Substitutions in a nanobody against a Rhizobium DUF736 protein

Target, a DUF736 domain-containing protein from Rhizobium: MTTIGKFKKSNNNAFSGGIFTVELQSSDVHIIPFSTPVSANAPSHRVIVGGVEIGVAWTRLAPKDGHYLRLDLDEPSFAAPIYADLFKDQIGEGFTLVLARGATPQGGG

Starting nanobody, numbered sequentially rather than by an antibody scheme: EVQLVESGGGLVQAGGSLRLSCVASGINISDHIMAWYRQPPGNERDWVATIVESRLFYADSVKGRFTVSRDNAKNTLYLQMNSLEPEDTATYYCWDFDNFIWGQGTLVTVSS

Predicted structure:
Amino acid sequence: MTTIGKFKKSNNNAFSGGIFTVELQSSDVHIIPFSTPVSANAPSHRVIVGGVEIGVAWTRLAPKDGHYLRLDLDEPSFAAPIYADLFKDQIGEGFTLVLARGATPQGGG
Amino acid sequence: EVQLVESGGGLVQAGGSLRLSCVASGINISDHIMAWYRQPPGNERDWVATIVESRLFYADSVKGRFTVSRDNAKNTLYLQMNSLEPEDTATYYCWDFDNFIWGQGTLVTVSS
Repeated sequence: MTTIGKFKKSNNNAFSGGIFTVELQSSDVHIIPFSTPVSANAPSHRVIVGGVEIGVAWTRLAPKDGHYLRLDLDEPSFAAPIYADLFKDQIGEGFTLVLARGATPQGGG
Repeated sequence: EVQLVESGGGLVQAGGSLRLSCVASGINISDHIMAWYRQPPGNERDWVATIVESRLFYADSVKGRFTVSRDNAKNTLYLQMNSLEPEDTATYYCWDFDNFIWGQGTLVTVSS
């Protein structure tokens, strides 16, 4: 699993942190919940980089890991979309973003 | 107690080189996402460089001149700064993305 970022969760179910890939290098990343999700299959969060929305995330449930976020990031300057999963760290208050290898797009595709 | 302590700053002429060190204590940083930031006088902190596993990332303004590295045996993060310019004058800070802690900073002054 390739780690590409780290995040801290705020008290409003939002996340802030950094993403570091060839396509995206930013320490000013925010994952912000939608106020009212439209449906269970709709994205639960928007992803903001440097004040610009570049993607969304879905809350998903893994059998052994519990809830995590699947991020789908796409910006006109990217050569390809970035798909990644945000998991809670086992120790501490942090969250680790890992690149989704061989990932199938979720929720919109 | 967990802390990051930067050192190696100082006064240097333009075109010169410096190596900054950030020694971690109370934590092991070998698998952490570690970064360098800098705060020019009267300005906000700007991202400089990040190391994640074996991958290295740099701000455009320092690419090709600065190199981030770490020595896991010494639990130390480094920033090698070459071809320094007056615009590189700043307090340089070490940041641990895994623990969300800053060092206290080390001042670098580049004179023309």

The site comprises the target's strand residues I4 to K8, G18, F20, T21 and Q25, along with loop residues including T3, V22, S27, D89 and G94. The nanobody meets it with all three CDRs and with framework residues Y37 and W47. Every structure and outcome here is a prediction, with no affinity measurement behind it. Substitutions are always in the nanobody, and each trial is compared with the current lead, initially the starting design.

1. F97D replaces a CDR3 ring that lies against the target's K6 and F20. The change is computed to be strongly unfavorable, and no reliable pose emerges. Aspartate probably cannot cover these side chains and is costly to bury beside F20.

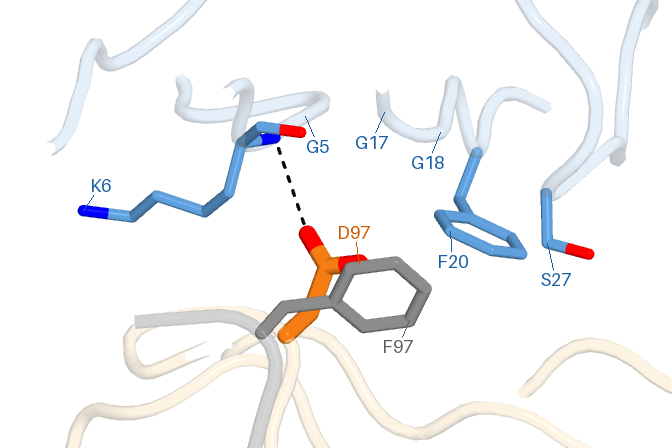
F97D near target K6 and F20, with the old side chain gray, the new one orange and target residues blue. Each close-up shows one of several predicted models, with close polar atoms joined by dashes; the text goes by what most predictions agree on, which may be fewer bonds.

2. I33F/F97E alters CDR1, where I33 touches target G5 and K6, and again replaces the ring against K6 and F20. The modelled interaction gets much weaker. No dependable pose is found; the acid at 97 could suffice to explain this, but the two effects cannot be separated.

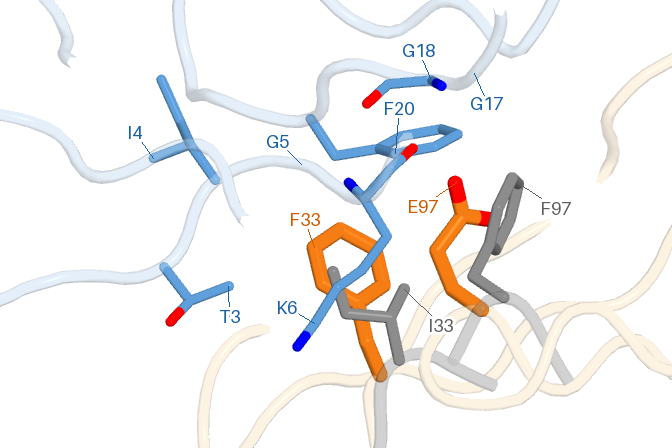
I33F/F97E with target G5, K6 and F20.

3. I33V trims one carbon from the residue on target G5 and K6. This is computed to be favorable, and the variant becomes the current lead. Valine keeps K6 and gives up G5. A smaller side chain may sit more easily against the strand, though the contacts alone do not explain the gain.

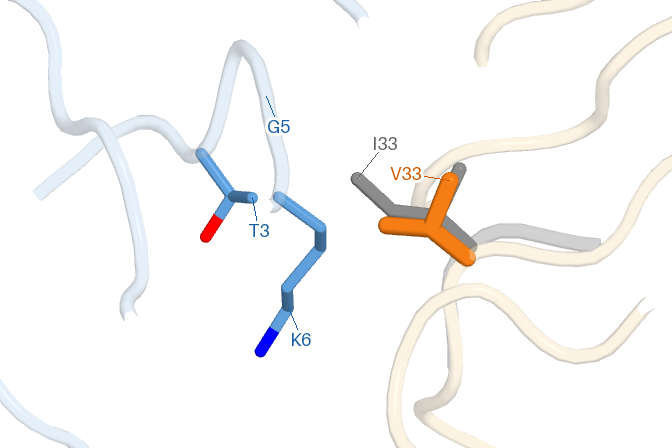
I33V beside target T3, G5 and K6.

4. F100M exchanges the CDR3 ring that rests on target F7, K8 and G94 for a flexible chain. The modelled interaction gets weaker. Methionine still reaches F7 and K8 but misses G94, suggesting that a broad ring covers this patch better.

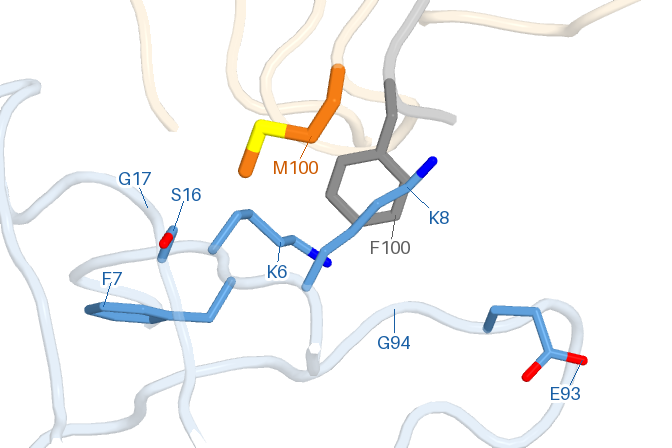
F100M among target F7, K8 and G94.

5. F100I puts a branched aliphatic residue in place of the same ring on F7, K8 and G94. It is computed to be highly unfavorable. Only the K8 contact survives, so hydrophobicity without the reach and shape of phenylalanine appears insufficient.

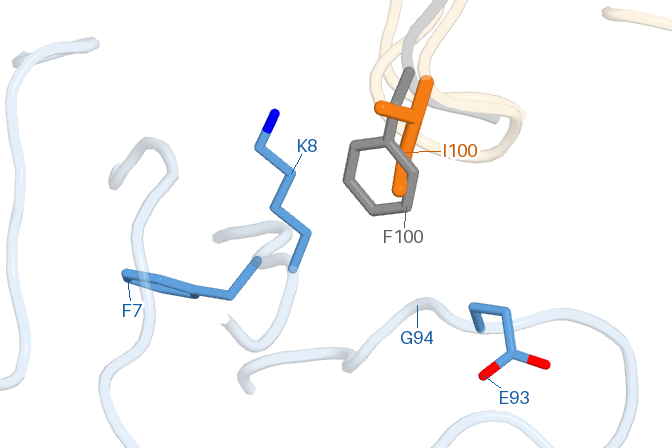
F100I with target F7, K8 and G94.

6. F57M/F97M replaces both the CDR2 ring on target F20, T21 and Q25 and the CDR3 ring on K6 and F20. The modelled interaction weakens sharply. M57 loses Q25, while M97 keeps its partners and adds G18. Flexible chains may enclose F20 less snugly than rings, but neither substitution can be singled out.

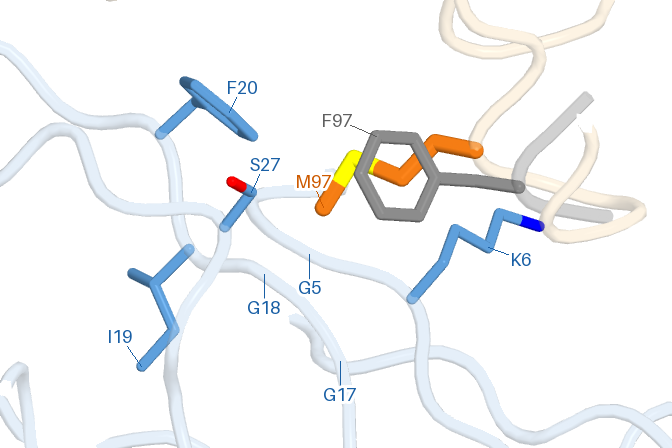
F97M, one of the pair, near target K6, G18 and F20.

7. F97Y adds a hydroxyl to the ring against target K6 and F20. The computed result is essentially neutral, and the current lead keeps F97. Tyrosine touches the same residues, consistent with the aromatic ring being what matters here.

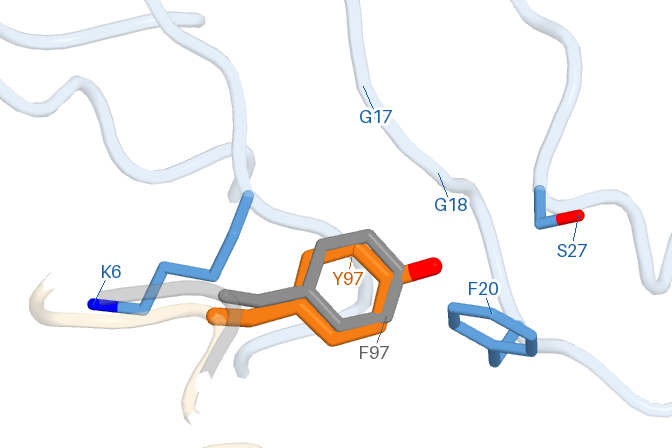
F97Y alongside target K6 and F20.

8. F57D swaps the ring on target F20, T21 and Q25 for a short acid. The modelled interaction gets far weaker, and the complex has no trustworthy pose. The likely cause is lost nonpolar cover, compounded by a charge next to F20.

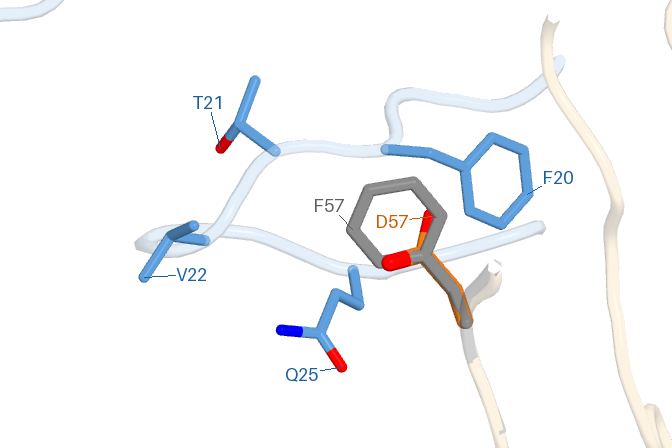
F57D laid onto the current lead's pose, with target F20, T21 and Q25.

9. V33F/F57W enlarges the residue on target K6 and the one on F20, T21 and Q25. The pair is computed to be very unfavorable. F33 spreads across T3 to K6 and F20, and W57 adds V22, but nanobody R55 loses its hydrogen bond to the F20 backbone. Extra bulk at either position may shift CDR2, so wider contact need not mean a better fit.

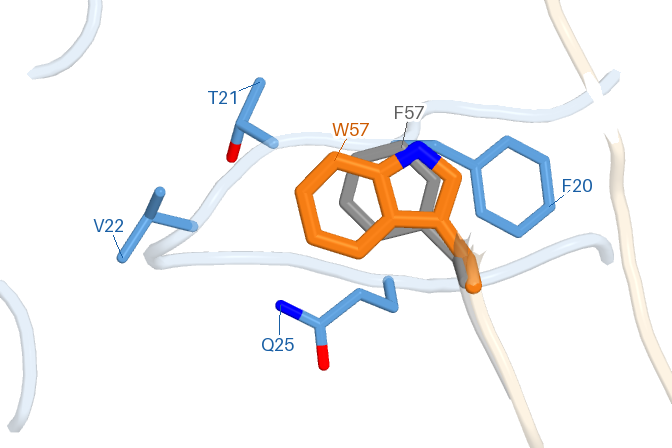
F57W, one of the pair, with target F20, T21, V22 and Q25.

10. V52I/N99L changes a CDR2 residue touching target T3 and a CDR3 residue with no persistent target contact. The modelled interaction gets stronger, and both substitutions enter the current lead. I52 extends to target I4, and nanobody E53 now leans on T3, while L99 still makes no lasting contact. Fuller packing along this strand is a plausible reason, but an indirect contribution from L99 cannot be excluded.

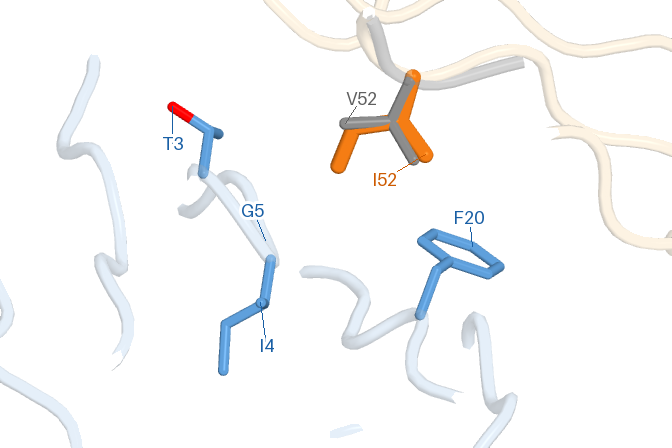
V52I, one of the pair, near target T3 and I4.

11. T50V replaces a hydroxyl with a methyl in a CDR2 residue against target F20. Computed to be favorable, it is carried into the current lead. Valine retains F20, and nanobody W47 gains contact with target Q25. A wholly nonpolar side chain of similar shape probably suits the neighboring ring better.

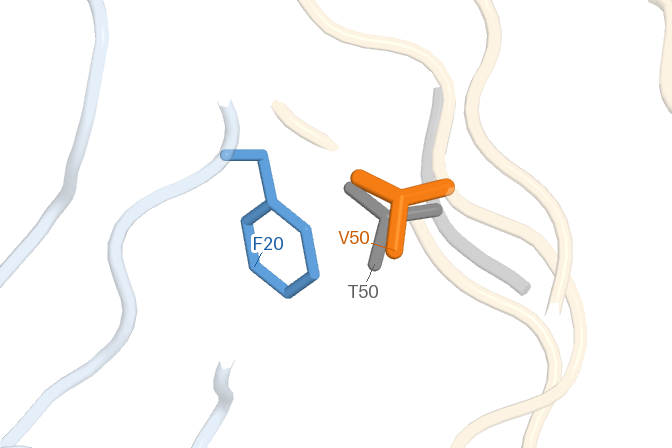
T50V next to target F20.

12. F100K introduces a positive charge in place of the ring on target F7, K8 and G94. The modelled interaction becomes much weaker. Lysine touches only K8, and nanobody D98 no longer sits near the like-charged target D89. Any relief from that separation seems outweighed by lost packing and perhaps repulsion from K8.

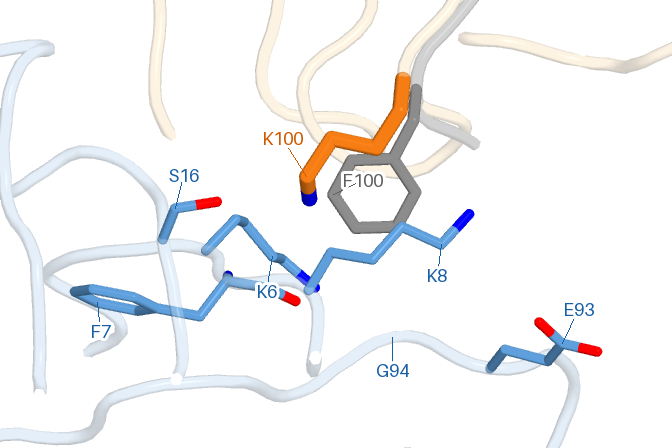
F100K with target F7, K8 and G94.

13. D98Y removes a CDR3 acid that lies against target K6 and forms a salt bridge with it, while also sitting close to D89. The substitution is computed to be strongly unfavorable. Tyrosine loses K6 and merely grazes target I91. The salt bridge apparently matters more than any repulsion from D89.

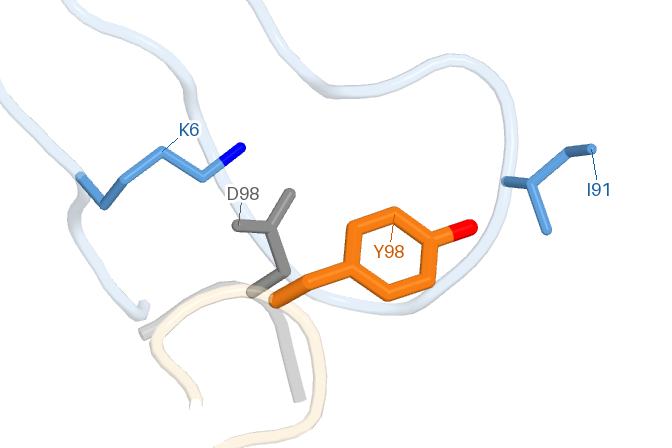
D98Y near target K6 and I91.

14. F57R/D98E replaces the ring on target F20, T21 and Q25 and lengthens the acid paired with K6. The modelled interaction gets far weaker. R57 touches only Q25, and nanobody R55 loses its bond to the F20 backbone, although Y37 gains packing with target S27. E98 keeps the salt bridge, which points toward position 57 as the cause without proving it.

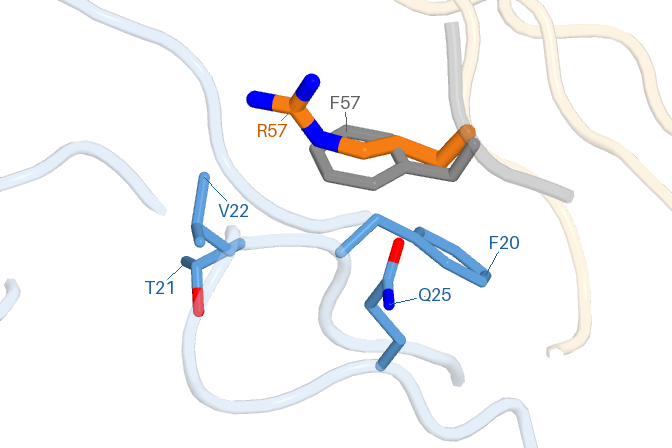
F57R, one of the pair, with target F20, T21 and Q25.

15. F100N places a small amide where the ring meets target F7, K8 and G94. This is computed to be unfavorable. Asparagine retains only K8, and nanobody D98 is again no longer close to target D89. Lost ring packing is the likely cost, though the contacts do not explain why asparagine loses less than isoleucine.

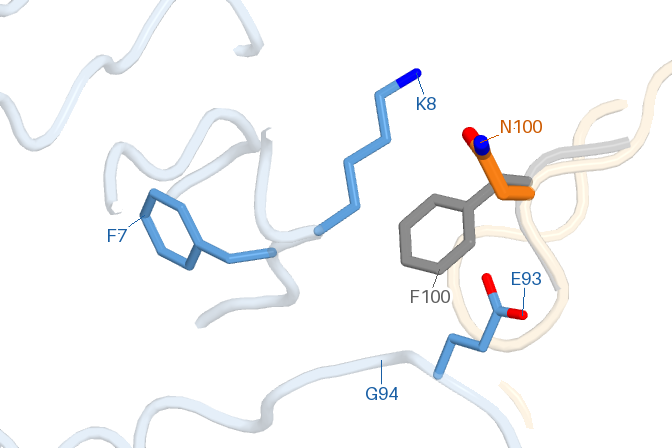
F100N beside target F7, K8 and G94.

16. E53S shortens a CDR2 residue that now rests on target T3 and hydrogen-bonds to its side chain and backbone. The modelled interaction is about unchanged, so E53 stays. Serine only brushes T3, suggesting that these bonds add little overall, perhaps because water can replace them.

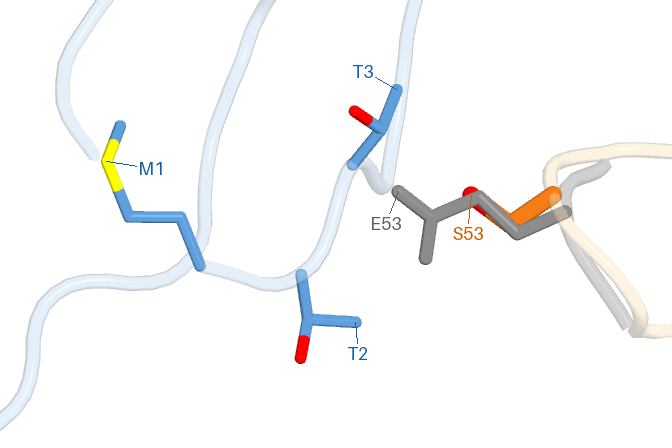
E53S with target M1, T2 and T3.

The best design overall is the lead from trial 11, I33V/T50V/V52I/N99L. It has a confidently modelled interface and is predicted to bind much more strongly than the starting nanobody.

Final nanobody: EVQLVESGGGLVQAGGSLRLSCVASGINISDHVMAWYRQPPGNERDWVAVIIESRLFYADSVKGRFTVSRDNAKNTLYLQMNSLEPEDTATYYCWDFDLFIWGQGTLVTVSS

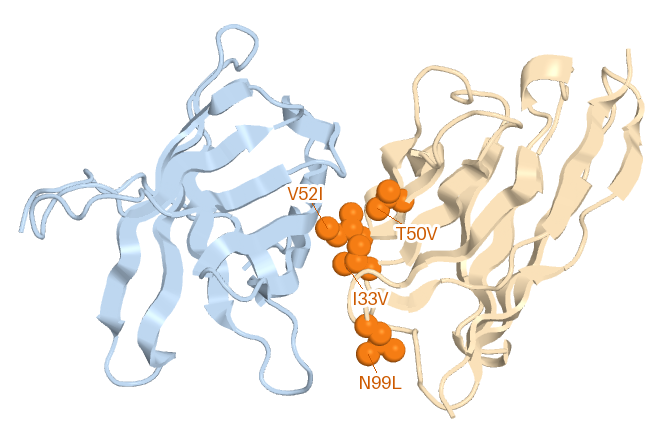
The final complex, with the target pale blue, the nanobody pale orange and side chains that differ from the start as orange spheres.

The predictions favor a nonpolar enclosure for target F20, built from nanobody W47, V50, F57 and F97. Position 97 accepts phenylalanine or tyrosine, while every variant replacing F57 does worse, although only aspartate was tried alone. Position 100 favors phenylalanine spanning target F7, K8 and G94, and position 98 an acid paired with K6. Modest aliphatic side chains suit the remaining packing: valine at 33 and 50, and isoleucine at 52, tested only with L99. R55 hydrogen-bonds to the target's T3 and F20 backbone and is probably worth preserving, whereas 53 tolerates serine. The predictions argue against charges at 57, 97 or 100, giving up the rings there, breaking the K6 salt bridge, and enlarging 33 and 57 together.